Scientist: A serine flanked by glycines sits in a loop beside the helices of this site on the bacterial nucleoid-associated protein DSY81_02700.

The target is: MSTGDLGGLFQQAQKMQKELKAVQEDLKQRTVLGESGSGLIKVYASGQQEVLKVEIDPEVVDPEDIEMLEDLVLVAVQQALEKAKELSDQETSRVTGGMSFPGMA

The starting antibody Fv is: VH: EVKLQESGGGLVQPGGSMKLSCVASGFDRDYAELSWVRQSPEKGLEWVAEIMRFKKHIATHYAESVKGKFIISRDDSKSRLYLQMNSLRAEDTGIYYCVLIQHGPHANEYWGQGTSVTVSS VL: DIQLTQSPAFMAASPGEKVTITCSVSSSHKISDDHWYQQKSETSPKPWIYGTEILESGVPVRFSGSGSGTSYSLTISSMEAEDAATYYCQQKKKGQYTFGGGTKLEIK

Predicted starting complex, target first:
């Protein structure tokens, strides 16, 4: 591999790293929705897996059965975070063409 | 591995009854949503009913068109989802699919192959 | 009641053409998310896009979803023969799960 070939590979890696950073900044502005109980609990998360908002329908609130509310909130949070992760993976993959390089973040 | 297989369809006369079954295995029963969806040429895809379980809690919901006629149930010891259909009419004709939404590392949704129901005199 | 109207009901596209299918929510209603299913002849519907814009596993990246509130779309950036199918949009709200009427997409 010649010196010019190494310089070209380095420039390509720098361009990809810049594009991946731009994806991460865009993901901060994206919102995904996790739900449980057919929409009785809604959780909003950013594309960077930050929980932003929880909405609870009063119909699911039963003071004598808080465990049910806790279970439904947990499911909705898990779904929101999974969607955020999948969105991030999808957008990252569009930049890398499906390849993953060690040490890239 | 999630596996879904419907059965129990066939020909039935108007006003009759029929019970559909779906063998549903390979999923976490405590965080699964199971439902029935039907398809016909006239109405396309139409959600029918769902049953969901969060540990000891069971909740069911029905499409307005089938409330009071259909009963969804599940027997987790037999890995089965059921749909009891009563007072059947021609508009209930279609292919009935068993559908699972399993929460986990991915939001996975699975559909069976369907069982055909024909309501005709 | 929430109703979903898909447009067009039927469409044909040449290889390489951009395809857009729309899903409109009935007046005075909004939905939180739009989901898409692909169905080919003699098979059950397959989950294709969920949460408005997240591709299911194995879905080619030429597909994308977008929209909010009352208007949603599925886009194929460059049509391929294997994309010929019927596409359904769907919303999930308690006791009111609804599908669109479908869009049959054919290859020219």

Colleague: That serine is Ser38. Numbering runs sequentially along each chain; antibody residues carry VH or VL, and all others are the target's. Every structure and binding effect here is computed rather than measured.

Scientist: What happens with VH Phe54 to Pro, VL Ser32 to Thr and VL Leu55 to Tyr?

Colleague: The variant scores below the starting design, which remains the baseline. Originally VH Phe54 rests against Leu72, VL Ser32 hydrogen-bonds to Lys42, and VL Leu55 holds Gln90. No reliable pose emerges afterwards, so the cause is unclear.

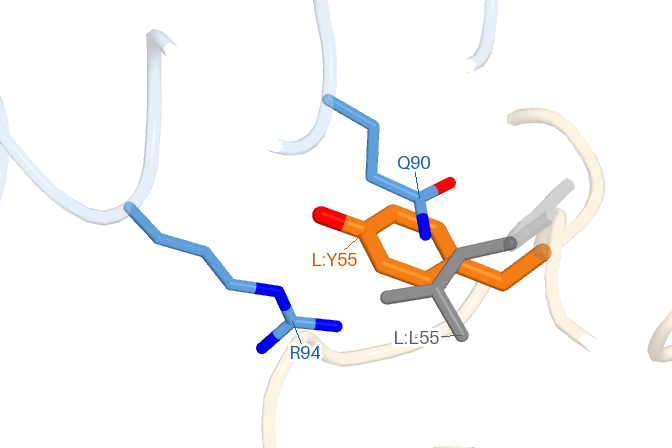
VL Leu55 to Tyr near Gln90 and Arg94, with the old side chain gray, the new orange and target residues blue. The close-ups each come from a single predicted structure, whose polar contacts are dashed; some don't hold up in repeat predictions, and the text doesn't count them.

Scientist: And VH His57 to Arg, with VL Gly51 to Ser and VL Glu53 to Asp?

Colleague: It is a poorer predicted binder. In the baseline, VH His57 meets Asp65 and Met68, VL Gly51 grazes Lys83, and VL Glu53 pairs with Arg30. A shorter aspartate might miss that arginine, but the variant's placement is too uncertain to tell.

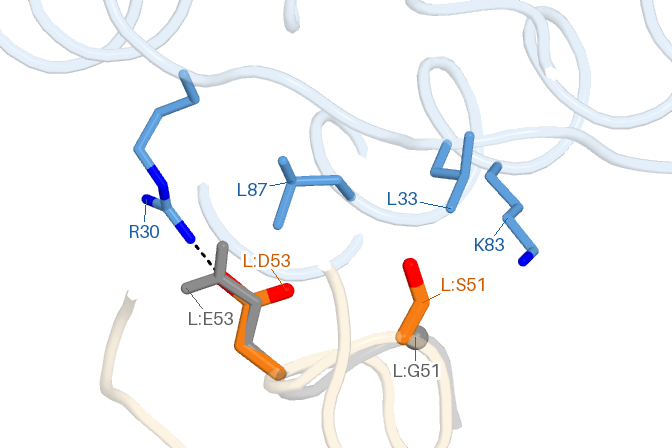
VL Glu53 to Asp and VL Gly51 to Ser, with Arg30, Leu33, Lys83 and Leu87.

Scientist: How about VL Ser32 to Asn and VL Leu55 to Val?

Colleague: Computed binding holds steady. The asparagine trades the Lys42 hydrogen bond for packing on Leu33. The valine keeps a backbone bond to Gln90 but loses the packing there, and VL Val61 releases Arg94. The baseline stays.

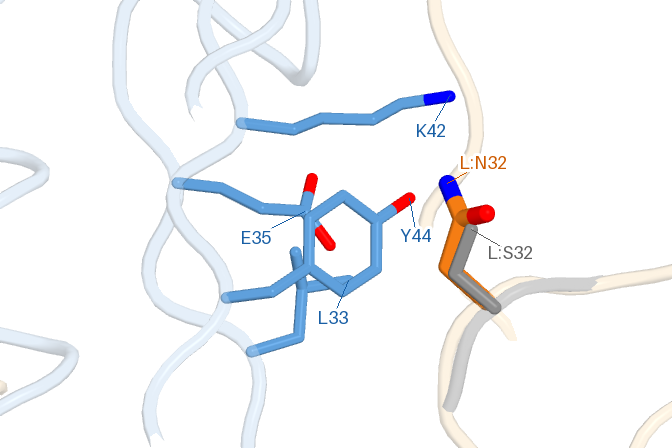
VL Ser32 to Asn, with Leu33, Glu35, Lys42 and Tyr44.

Scientist: What do VH Arg29 to Ser and VH Lys55 to Arg do?

Colleague: This variant scores level with the baseline. VH position 29 has no lasting contact either way. The new arginine retains lysine's salt bridge to Asp71 and adds Glu67, while VH Tyr31 leaves Val75. Either positive residue seems to suit this acidic patch.

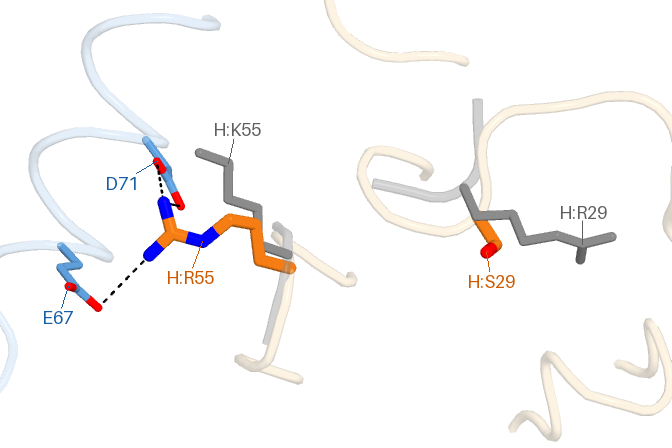
VH Lys55 to Arg and VH Arg29 to Ser, with Glu67 and Asp71.

Scientist: Take VH Met52 to Phe, VH His103 to Asp and VL Ile31 to Leu.

Colleague: Together they are expected to enhance affinity, and the variant becomes the baseline. VH Phe52 packs against Ser38, where methionine met Gly37. VH Asp103 hydrogen-bonds to the Gly37 backbone, whereas histidine only brushed Val75 and Gln79. VL Leu31 reaches Thr31 and Tyr44, which isoleucine did not. Carboxylates suit exposed backbone amides, but any of these mutations could contribute.

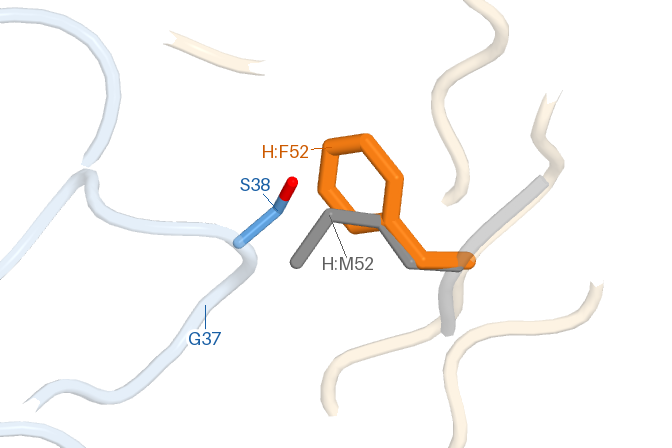
VH Met52 to Phe beside Gly37 and Ser38, with the old binder superimposed on the new pose.

Scientist: What about VL Leu31 to Ser with VL Ile54 to Tyr?

Colleague: Computed binding goes down sharply. The small serine abandons Thr31 and Tyr44, and the tyrosine lies against Thr31 and Val32 instead of Lys83 and Glu86. The antibody shifts, separating VH Glu50 and VH Phe52 from Ser38. Lost packing, added bulk or both may be responsible.

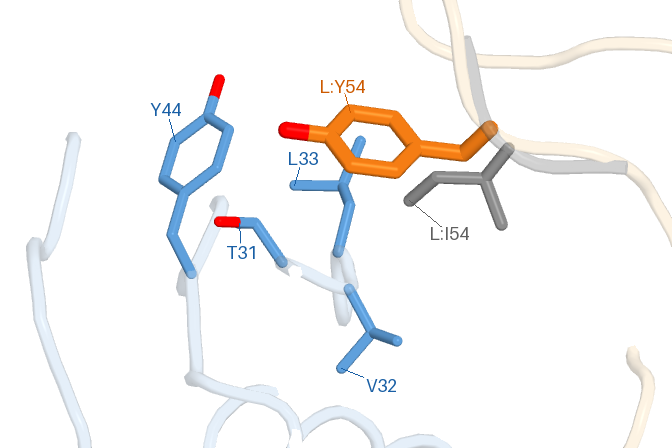
VL Ile54 to Tyr with Thr31, Val32, Leu33 and Tyr44, the old binder overlaid on the new pose.

Scientist: And VH Phe52 to Ile alone?

Colleague: Predicted affinity is essentially unchanged. Isoleucine also packs on Ser38, so a ring appears unnecessary, though VL Leu31 slips off Thr31. Phenylalanine stays.

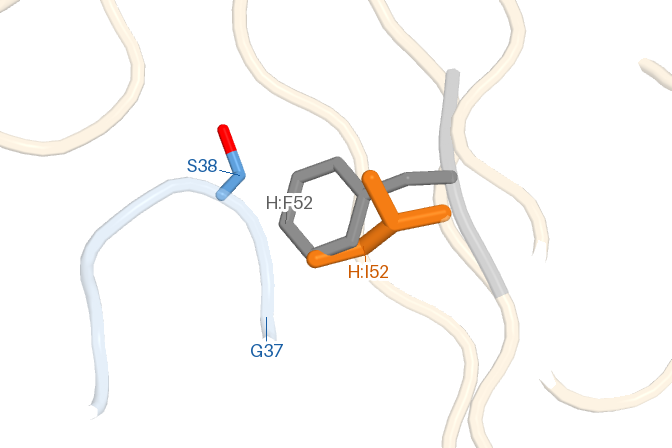
VH Phe52 to Ile beside Gly37 and Ser38.

Scientist: How do VH His57 to Phe and VH His106 to Lys fare?

Colleague: The variant is expected to be a stronger binder, and both mutations carry forward. VH Phe57 keeps histidine's contact with Met68 and adds Leu40, plausibly a good hydrophobic match. VH Lys106 lies against Glu82 as histidine did, with a more dependable positive charge. VH Phe54 also gains Val75. The mutations' shares cannot be separated.

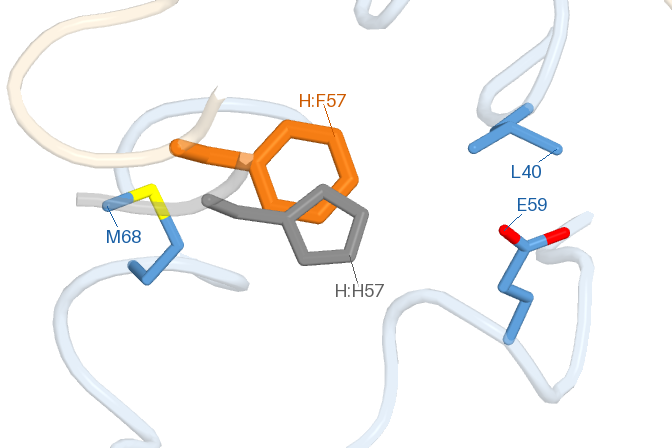
VH His57 to Phe, with Leu40, Glu59 and Met68.

Scientist: What does VL Asp33 to Glu do?

Colleague: It scores about the same as the baseline. Both acids touch Leu33 and form a salt bridge with Lys83, but the longer glutamate also approaches the like-charged Glu35. Aspartate remains.

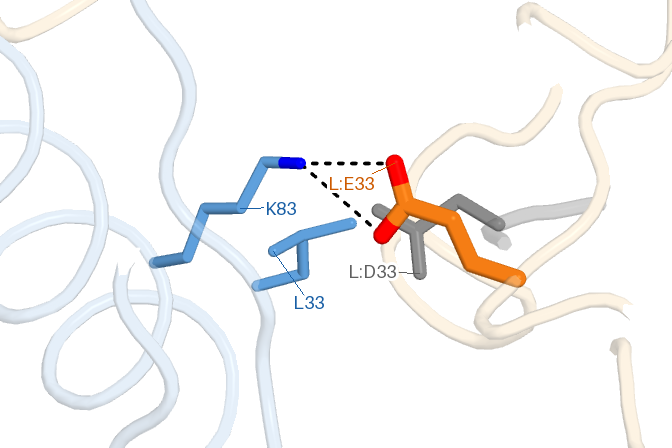
VL Asp33 to Glu, with Leu33 and Lys83.

Scientist: Consider VH Phe54 to Arg, VH Gly104 to Arg and VL Ile54 to Leu.

Colleague: Computed binding barely moves, so none is adopted. VH Phe54 covers Met68, Asp71, Leu72 and Val75; arginine keeps Met68 and forms a salt bridge with Asp71, which VH Lys55 loses. VH Arg104 exchanges glycine's backbone bond to Gln79 for packing on Val75. VL Leu54 adds Leu87 to Lys83 and Glu86. Gains and losses may cancel.

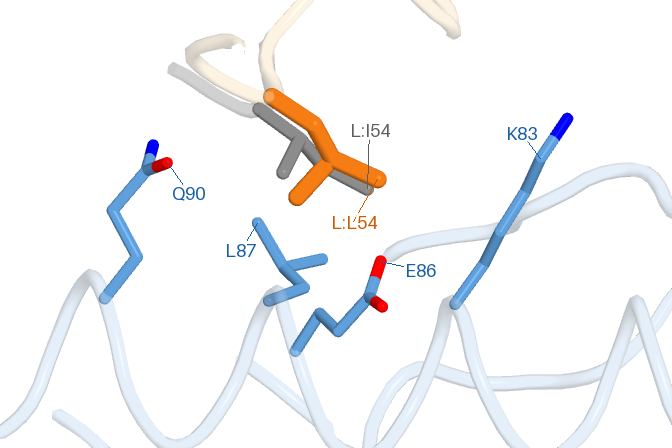
VL Ile54 to Leu, with Lys83, Glu86, Leu87 and Gln90.

Scientist: And VL Leu31 to Lys?

Colleague: That is expected to reduce affinity. Leucine packs on Tyr44, while lysine hardly reaches it. The pose moves, and VL Asp33 loses Leu33 and Lys83. A charged tip probably fits poorly against this aromatic surface.

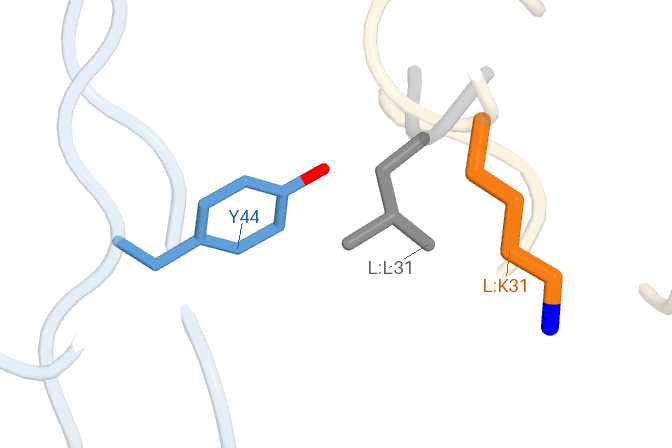
VL Leu31 to Lys beside Tyr44.

Scientist: What about VL Tyr50 to Ile, in the framework?

Colleague: It is a comparable predicted binder. Tyrosine packs on Lys83 and hydrogen-bonds to Glu86; isoleucine merely skims Lys83, and VL Asp33 loses its salt bridge. New contacts from VH Glu33 to Ser38 and VH Phe57 to Glu59 might compensate. Tyrosine is kept.

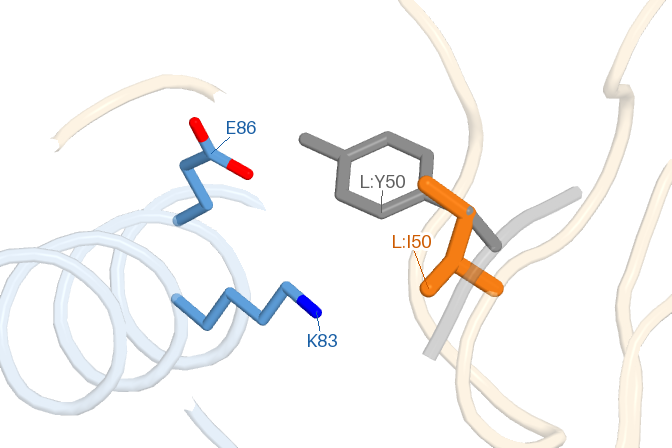
VL Tyr50 to Ile, with Lys83 and Glu86.

Scientist: How do VH Phe54 to Asp and VH Gly104 to Asp compare?

Colleague: The variant scores far below the baseline. VH Asp54 retains only Met68 from the ring's patch, while VH Asp104 preserves the backbone bond to Gln79. Lost packing and negative charge near Asp71 are likely costs, although the second aspartate may also hurt.

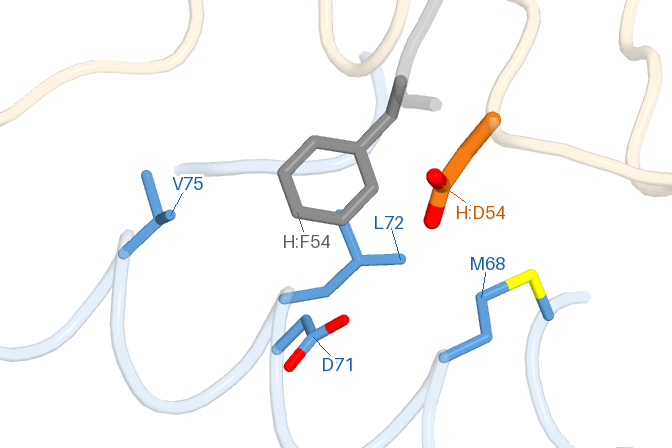
VH Phe54 to Asp, with Met68, Asp71, Leu72 and Val75.

Scientist: And VL Leu31 to Phe?

Colleague: Expected affinity stays much the same. The ring keeps Tyr44 and adds Thr31, suggesting room for a larger hydrophobic residue but no advantage. Leucine stays.

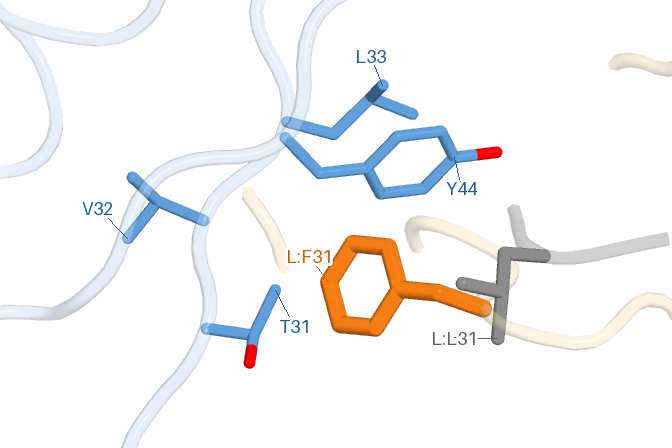
VL Leu31 to Phe, with Thr31, Val32, Leu33 and Tyr44.

Scientist: What does VL Ile54 to Leu do by itself?

Colleague: Computed binding goes up, making this the baseline. Leucine keeps Lys83 and Glu86 and also packs on Leu87, probably because it branches farther from the backbone. That suggests the two VH arginines together offset its benefit earlier.

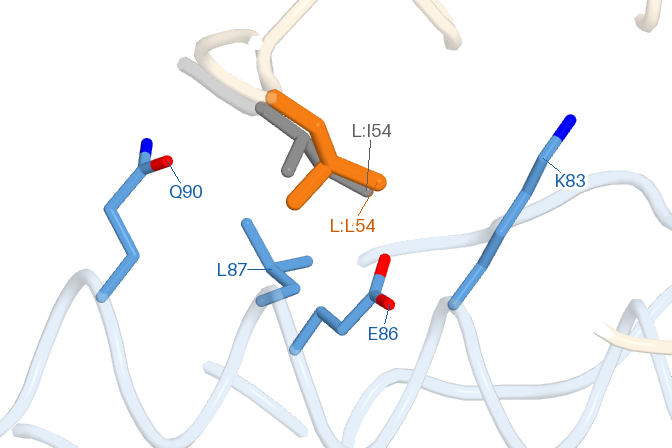
VL Ile54 to Leu, with Lys83, Glu86, Leu87 and Gln90.

Scientist: Which design comes out best overall?

Colleague: That one, a far better predicted binder than the start, with a confidently modelled interface. It carries VH Phe52, Phe57, Asp103 and Lys106, plus VL Leu31 and Leu54.

Its sequence is: VH: EVKLQESGGGLVQPGGSMKLSCVASGFDRDYAELSWVRQSPEKGLEWVAEIFRFKKFIATHYAESVKGKFIISRDDSKSRLYLQMNSLRAEDTGIYYCVLIQDGPKANEYWGQGTSVTVSS VL: DIQLTQSPAFMAASPGEKVTITCSVSSSHKLSDDHWYQQKSETSPKPWIYGTELLESGVPVRFSGSGSGTSYSLTISSMEAEDAATYYCQQKKKGQYTFGGGTKLEIK

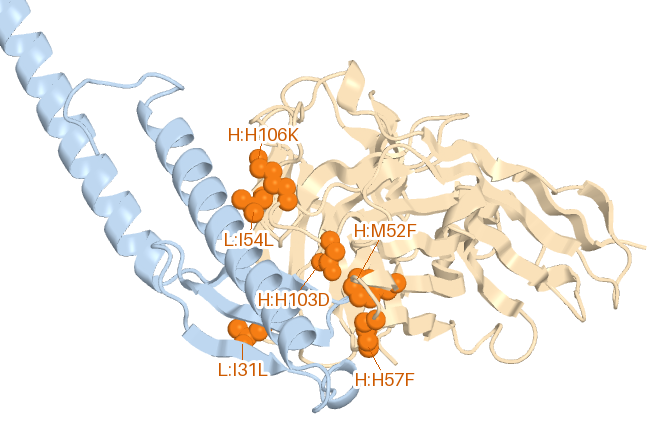
The final complex, with the target pale blue, the binder pale orange and side chains differing from the start as orange spheres.

Scientist: So what does this target want from a binder?

Colleague: The predictions favor hydrophobic side chains at several spots: leucine or phenylalanine at VL 31 against Tyr44, leucine at VL 54 reaching Leu87, and phenylalanines at VH 54 and 57 over Met68, Leu72, Val75 and Leu40. The Ser38 loop takes phenylalanine or isoleucine at VH 52, with hydrogen bonds from VH Glu50, VH Asp103 and VL Lys92. Around these, the best model pairs opposite charges: VH Lys55 with Asp71, VH Lys106 with Glu82, VL Asp33 with Lys83 and VL Glu53 with Arg30.

The predictions argue against lysine at VL 31. They also disfavor aspartates at VH 54 and 104 together, and serine at VL 31 combined with tyrosine at VL 54.